The target is the ATPase subunit of phosphoribosylaminoimidazole carboxylase from Epsilonproteobacteria.

Target sequence: MKNSNLFEIEQLPQIDSEIFETLIKHKNVTVKKIISNTLKTPQTFVQEEDEFVVLLKGCAKIEINGEIKKLKAGDWLFIPANTTHTLIKTKKTAVWLAVYIY

Starting antibody Fv, with its heavy chain (HC) and light chain (LC) each numbered sequentially: VH: QVQLPESGPRLVKPSETLSLTCSVSGESISSRHKAWTWIRQHPGKGLEWIGNIFADGSTDYSPSLKTRLTISIDTSKNQFYLRLNSATAADTAVYYCARGIIIQSGGEKLAYIIDVWGQGTTVTVSS VL: DIVMTQSPLSLPVTPGEPASISCRSSQSLKGKNRFNILDWYLQKPGQSPQLLIYLGKFQASGVPDRFSGSGSGTYFTLKISRVEAEDVGVYYCMQSVQASSTFGQGTKVEIK

Modelled complex:
Amino acid sequence: MKNSNLFEIEQLPQIDSEIFETLIKHKNVTVKKIISNTLKTPQTFVQEEDEFVVLLKGCAKIEINGEIKKLKAGDWLFIPANTTHTLIKTKKTAVWLAVYIY
Amino acid sequence: QVQLPESGPRLVKPSETLSLTCSVSGESISSRHKAWTWIRQHPGKGLEWIGNIFADGSTDYSPSLKTRLTISIDTSKNQFYLRLNSATAADTAVYYCARGIIIQSGGEKLAYIIDVWGQGTTVTVSS
Amino acid sequence: DIVMTQSPLSLPVTPGEPASISCRSSQSLKGKNRFNILDWYLQKPGQSPQLLIYLGKFQASGVPDRFSGSGSGTYFTLKISRVEAEDVGVYYCMQSVQASSTFGQGTKVEIK
């Protein structure tokens, strides 16, 4: 089995883009690693699942329910199901862990 | 704030080309995950989707208009365009340009939703 | 193309009362992750259309809570819990599950 390290980046996405990697799918839980490379174009998301997301590396700006939140490494958010949110930008390479719960 | 004024001739003669410009302000038209859209509304009638163009130049066209329709983009001018050849009186309408934005779920595209509309411009096709 | 059929086409209302508009599609509007790719727009008199509801159920920014969307698959409903005079206009459903988007015919809401 390969070492499992969230900070290990095998493939850096293009500038202004992201890669989503599913790490675990188990019962009602999906865990994904997300790599954002210097995102400048806002990206809008919505899920049927509740989402716990933590920023592990880099900096980000997110809008949720009309509020702008600035995140640094170690910061996390809980985003309830059916809540639209917009990732406005990231600085440098951002690494996220997202947990989706049905 | 993103604004999408439409411009172009208000009167077009039958058999000529209907040409409109949408000037985008407040955002670069080369932004990823946008569908730059044309929609029209005939007098006393409902909305009809015409088509859209993406920053990479790819297009989606209404099947009923496809043979006469060209949508193009000029990123240096921050504009996109509608050309409808061989105009007839049936092309008389209010024409809107609009912005479609992508909505994602878990990194996958769900849809483009139209969140910003231009003010509309009336084009009459008449002798 | 997916055909979108609205009912009713004309809806006279009394302010303060509820209103309901339906939209049927010739094919399922479910996309990936089971969201329905169905939006609702309002065109107030003399104005451009504006987005009210997207993906069948989510309110667009600035839309009052009295507007709600529901439905799945091929049948969708827009509800106004208490109609206000400013709610008059033509309501459209639209699908974008396919590359070729289509609108319903519109429902004209007007004060009795």

All structures and binding effects here are model predictions, so experiments might show something different.

## Round 1: HC G106L

Binding is evaluated for HC G106L, which is predicted to help greatly. The CDR-H3 glycine offers only a backbone hydrogen bond to target K32, whereas leucine nestles against target K32, Q47, E49 and Y100, probably filling vacant space. LC R34 also gains a salt bridge to target E49, while HC H33 loses its packing against target Q43. This variant becomes the template, the best design so far and the base for further substitutions.

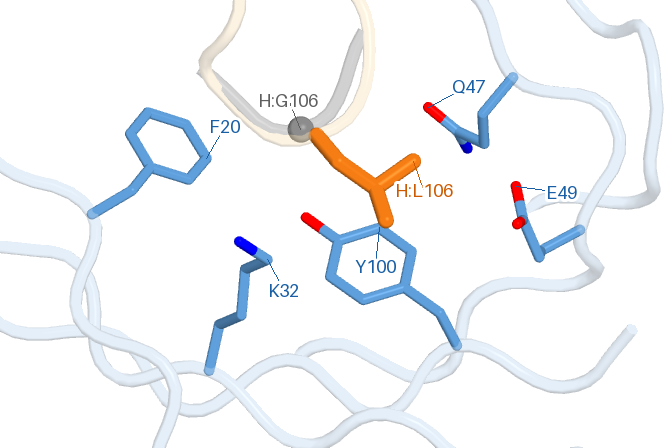
HC G106L, with the old residue in gray, the new one in orange, and target F20, K32, Q47, E49 and Y100 in blue. Throughout, dashed lines are the polar contacts of just the one model drawn; the text goes by what most predictions agree on, which may be fewer bonds.

## Round 2: HC L106E

According to the structural model, HC L106E sharply decreases binding. Glutamate forms a salt bridge with target K32, but gives up leucine's packing against target Q47, E49 and Y100 and brings a negative charge close to E49. Lost packing and repulsion likely outweigh the new pairing, and leucine stays.

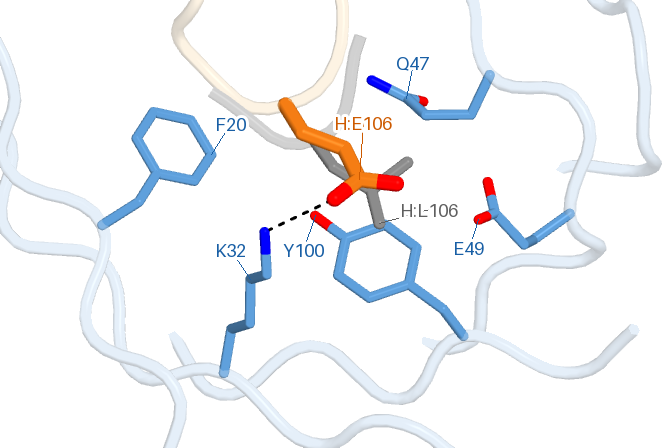
HC L106E among target F20, K32, Q47, E49 and Y100.

## Round 3: LC R34W

The LC R34W variant is expected to be less able to bind the target. In CDR-L1, arginine forms salt bridges with target E48 and E49 and rests against target Y102. Tryptophan keeps only a contact with E48, suggesting that bulk cannot replace positive charge at this acidic loop. The template keeps arginine.

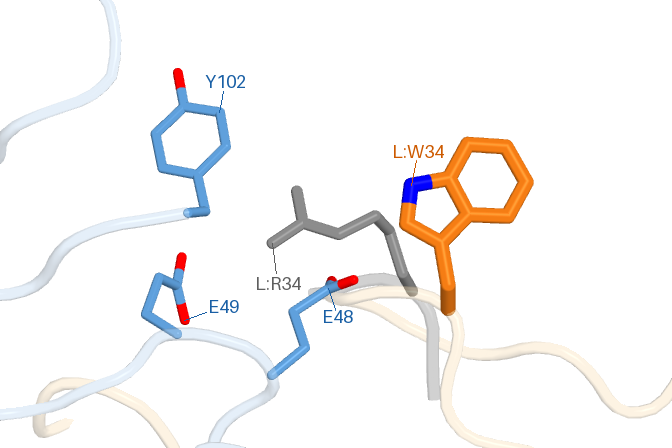
LC R34W beside target E48, E49 and Y102.

## Round 4: HC S31P and LC Y54R

Carrying HC S31P and LC Y54R, the binder is predicted to be much weaker than the template. Proline in CDR-H1 makes fuller contact with target T41 than serine does, and arginine reproduces the framework tyrosine's hydrogen bond and packing with target T84. HC R32 loses its packing against target D16, but the contacts do not explain so large a drop or single out either substitution. Neither is kept.

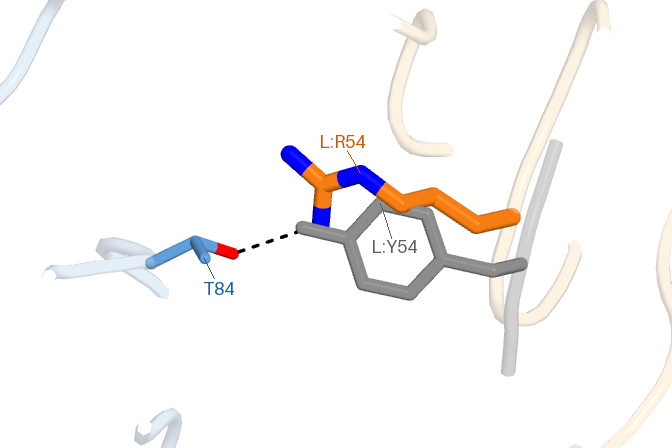
LC Y54R next to target T84.

## Round 5: HC Q104Y, HC I114P and LC F58L

Evaluated together, HC Q104Y, HC I114P and LC F58L help predicted binding. HC Y104 trades glutamine's hydrogen bond to target Q43 for packing there, while preserving contact with target F45 and the backbone pairing with target T44 and V46. LC L58 lies against target V46 and N82, as phenylalanine does, and HC position 114 has no lasting target contact before or after.

The aromatic ring may suit the strand's surface, and proline may stiffen CDR-H3, but their contributions cannot be separated. All three substitutions enter the template.

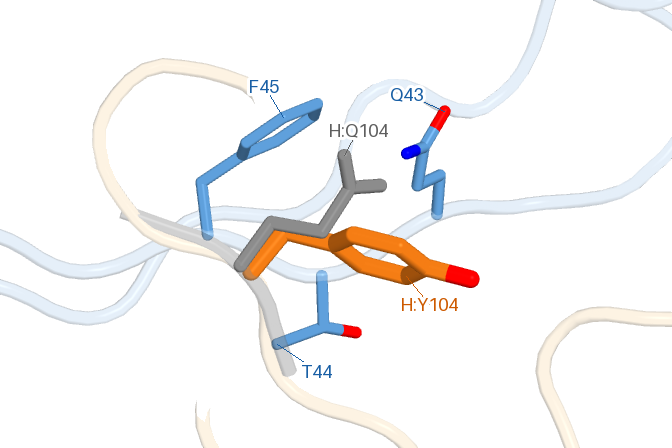
HC Q104Y alongside target Q43, T44 and F45.

## Round 6: LC L55N

In the structural model, LC L55N decreases binding. Both residues only graze target V46 from CDR-L2, and HC I103 even gains contact with target T44, so the contacts leave this result unexplained. The template retains leucine.

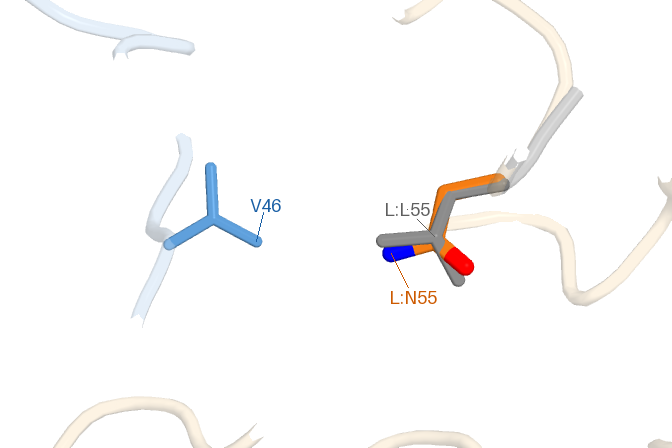
LC L55N near target V46.

## Round 7: HC I103F, HC Y104H and LC F35A

HC I103F, HC Y104H and LC F35A are expected to leave the antibody far less able to bind. HC F103 reaches target T44 as well as V46, and HC H104 preserves the backbone pairing but lets go of target Q43. LC A35 loses all of phenylalanine's packing across target V46, Q47 and E48. Uncovering that patch is a plausible cause, although no variant isolates it. All three are dropped.

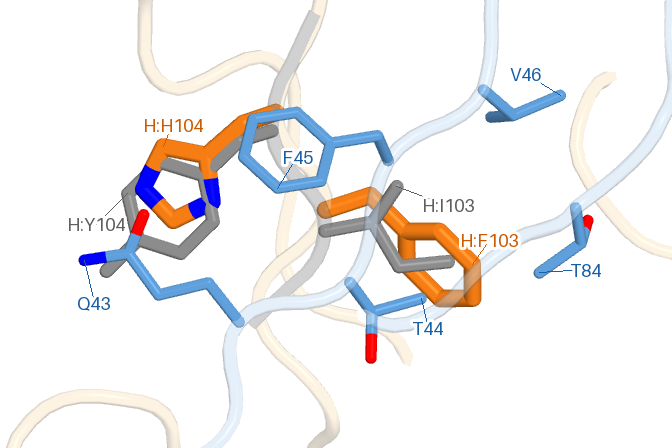
HC Y104H and HC I103F with target Q43, T44, F45, V46 and T84.

## Round 8: LC R34D

With LC R34D, the binder is modelled as weaker than the template. The salt bridges to target E48 and E49 disappear, along with the hydrogen bond and packing at target Y102, and aspartate puts a like charge near E48. As with tryptophan, the result points to a need for positive charge, and arginine remains.

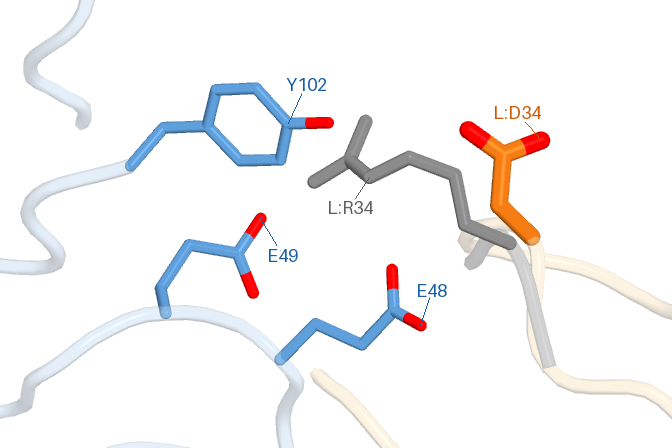
LC R34D facing target E48, E49 and Y102.

## Round 9: HC K34Y and LC F35M

Binding is computed for HC K34Y and LC F35M, which together help. Methionine covers target V46, Q47 and E48 just as phenylalanine does, perhaps with a more adaptable fit. HC K34 only brushes target P42, and its replacement makes no stable target contact. Next door, however, HC H33 shifts from target T41 and Q43 to rest on P42 and hydrogen-bond with T44. Either substitution could be responsible, and both join the template.

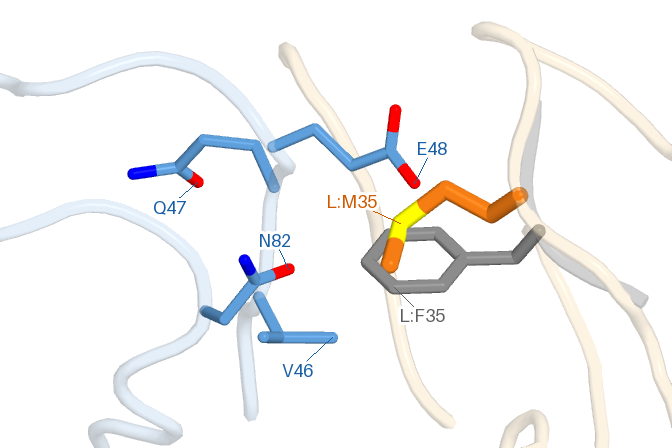
LC F35M with target V46, Q47, E48 and N82.

## Round 10: HC G107I and LC L58T

According to the model, HC G107I with LC L58T greatly decreases binding. Isoleucine packs against target F20, which glycine scarcely reaches, but threonine gives up leucine's contacts with target V46 and N82 and only skims target T84. HC R32 also abandons target D16 for a hydrogen bond to target Q14. These losses may outweigh the gains, though neither substitution can be blamed alone. The template is unchanged.

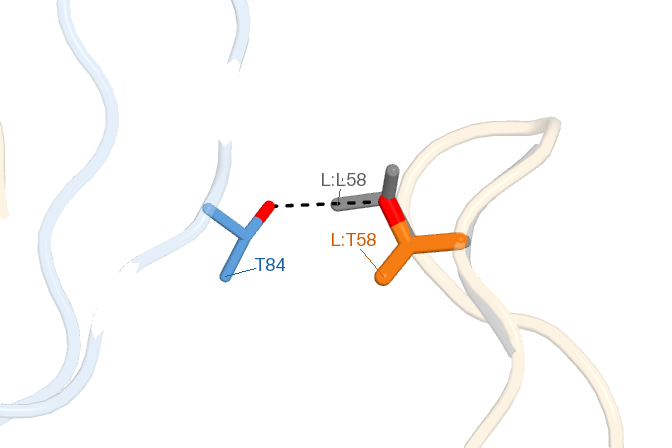
LC L58T near target T84, with the old binder superimposed on the new pose.

## Round 11: HC G107Y

The HC G107Y variant is predicted to be less able to bind. Tyrosine adds packing against target F20, I34 and F45, while HC R32 loses its packing against target D16. Extra contact evidently does not guarantee a better design. Glycine may permit a CDR-H3 shape that larger residues strain, which would also fit round 10, and it stays.

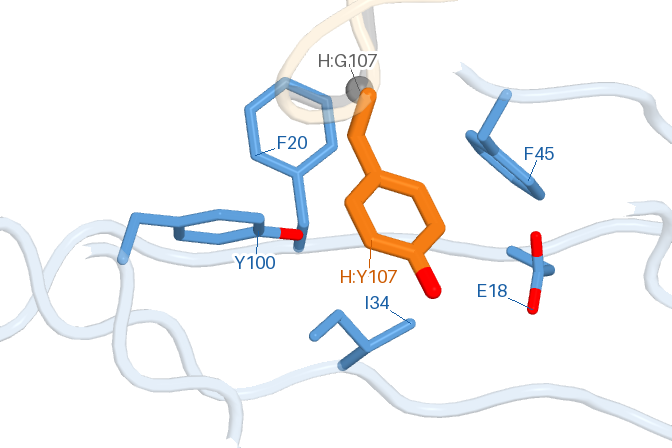
HC G107Y amid target E18, F20, I34, F45 and Y100.

## Round 12: HC S105Q

Carrying HC S105Q, the binder is expected to be far weaker than the template. Serine hydrogen-bonds to the backbone of target V46, whereas the longer glutamine leans on target Q47 instead. Neighbouring HC L106 also loses its packing against target K32, Q47 and E49. The short hydroxyl side chain seems both to anchor the loop and to let leucine settle, and serine is retained.

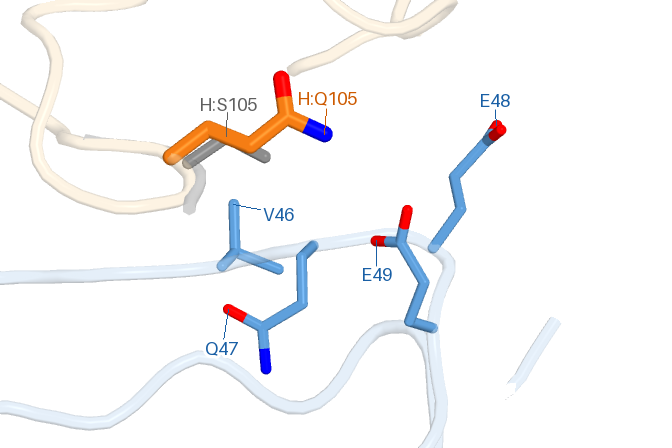
HC S105Q beside target V46, Q47, E48 and E49.

## Round 13: HC S105F

Binding is modelled for HC S105F, which hurts it severely. Phenylalanine forfeits serine's hydrogen bond and finds no lasting contact of its own. On either side, HC Y104 loses its backbone bond to target V46, and HC L106 exchanges target Q47 and E49 for F20. As with glutamine, a larger residue appears to unseat the loop. Serine again stays.

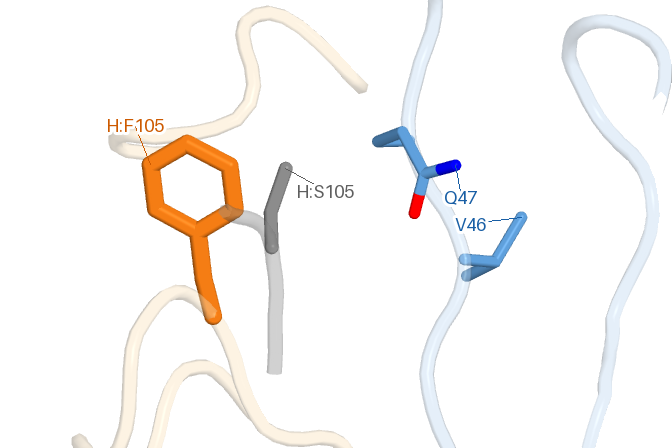
HC S105F with target V46 and Q47.

## Round 14: HC I103G

The structural model indicates that HC I103G strongly decreases binding. Isoleucine only lightly touches target T44, F45 and V46, and glycine still grazes T44, so little direct contact is lost. Farther away, HC R32 loses its salt bridge, hydrogen bond and packing with target D16. Isoleucine may support the shape of the HC loops, and it remains in the template.

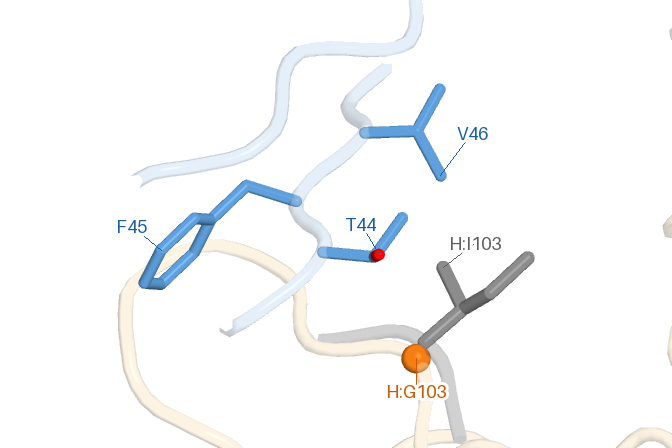
HC I103G near target T44, F45 and V46.

## Round 15: HC H33M, HC L110V and LC L58Y

The variant with HC H33M, HC L110V and LC L58Y is expected to bind less well. HC M33 stays against target P42 but lacks histidine's hydrogen bond to target T44, and HC position 110 has no steady target contact either way. LC Y58 keeps leucine's contacts and adds a hydrogen bond to target N82, yet LC M35 comes away from target V46 and E48. Crowding or the lost hydrogen bond could contribute, and none of the three is kept.

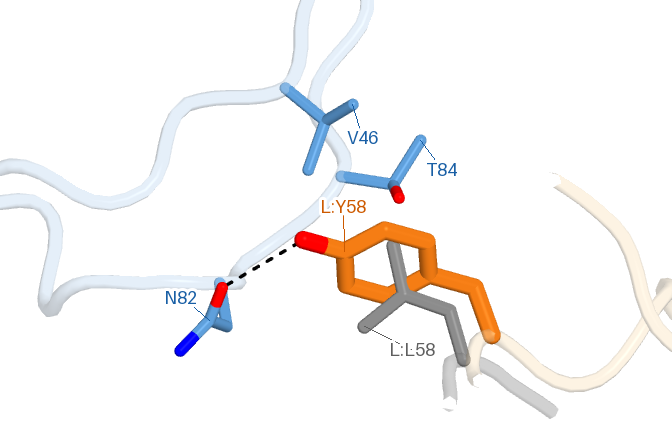
LC L58Y with target V46, N82 and T84.

## Round 16: HC H33W

With HC H33W, the binder is predicted to be much weaker than the template. Tryptophan lies against target L39, T41 and Q43, surrendering histidine's contact with target P42 and hydrogen bond to T44. Adjacent HC R32 loses its salt bridge and packing with target D16. The larger ring probably disrupts polar interactions that its new contacts cannot replace, and histidine stays.

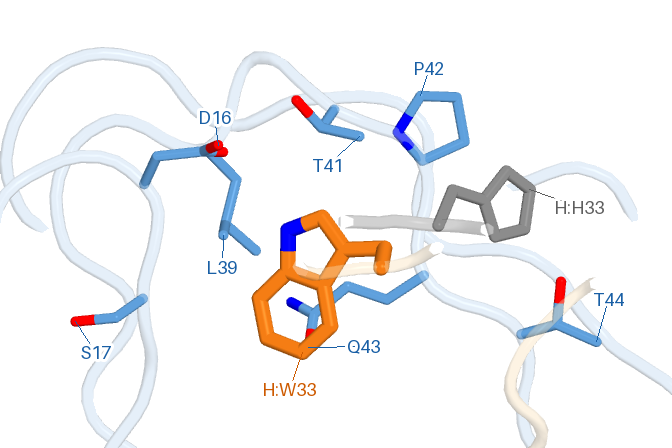
HC H33W among target D16, S17, L39, T41, P42, Q43 and T44.

## Round 17: HC Y104P

Binding is evaluated for HC Y104P, which is predicted to hurt greatly. The model cannot place this variant on the target reliably, so its contacts are unknown. Tyrosine pairs backbone to backbone with target T44 and V46, and proline, lacking an amide hydrogen, would likely break that pairing. The template keeps tyrosine.

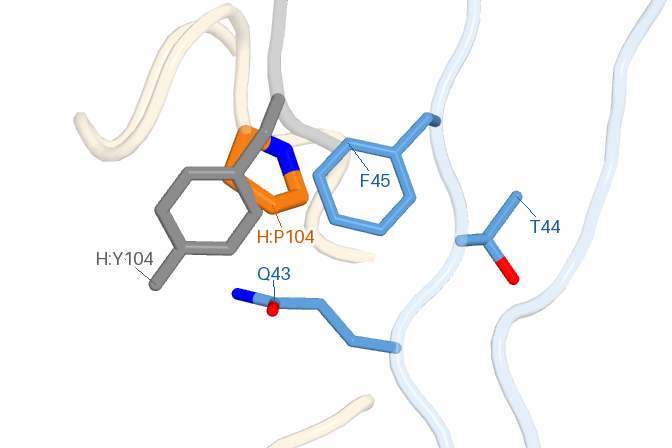
HC Y104P with target Q43, T44 and F45.

## The best design and what the target wants

The best design overall is the template from round 9, carrying HC K34Y, Q104Y, G106L and I114P with LC F35M and F58L. It is predicted to bind far better than the starting design, and its interface is modelled with confidence.

Final sequence: VH: QVQLPESGPRLVKPSETLSLTCSVSGESISSRHYAWTWIRQHPGKGLEWIGNIFADGSTDYSPSLKTRLTISIDTSKNQFYLRLNSATAADTAVYYCARGIIIYSLGEKLAYIPDVWGQGTTVTVSS VL: DIVMTQSPLSLPVTPGEPASISCRSSQSLKGKNRMNILDWYLQKPGQSPQLLIYLGKLQASGVPDRFSGSGSGTYFTLKISRVEAEDVGVYYCMQSVQASSTFGQGTKVEIK

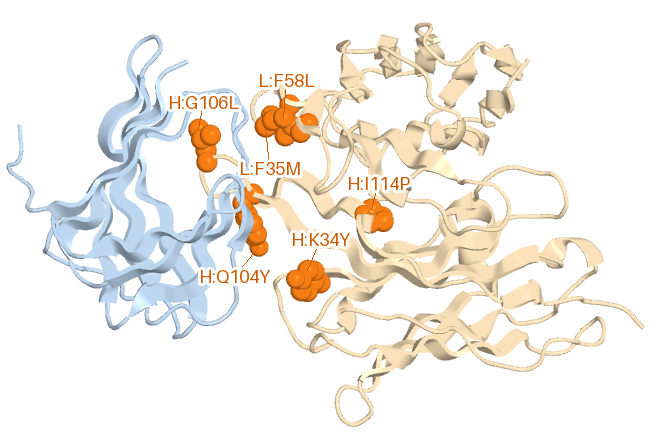
The whole final complex, with the target in pale blue, the binder in pale orange and the side chains that differ from the start as orange spheres.

The predictions favor a CDR-H3 that pairs with the target strand at T44 and V46. HC position 104 needs a backbone able to make that pairing, and tyrosine there also covers target F45. HC 105 favors a small hydrogen-bonding serine, and HC 106 a hydrophobic leucine among target K32, Q47, E49 and Y100, the only gain traced to a single substitution. Flanking HC I103 and G107 are best retained despite their scant contact.

Around this core, the predictions favor positive charge at LC 34 for the target's acidic E48 and E49, and medium-sized nonpolar residues at LC 35 and 58 around target V46, although the evidence for those two comes from combined substitutions. The best design also has HC R32 paired with target D16, HC H33 hydrogen-bonded to target T44, and LC Y54 to target T84.

The predictions argue against acidic residues near target E48 and E49, proline at HC 104, bulky replacements at HC 33, 105 and 107, and asparagine at LC 55. Added contact is generally disfavored when it costs the hydrogen bonds and salt bridges that hold the loops against the target.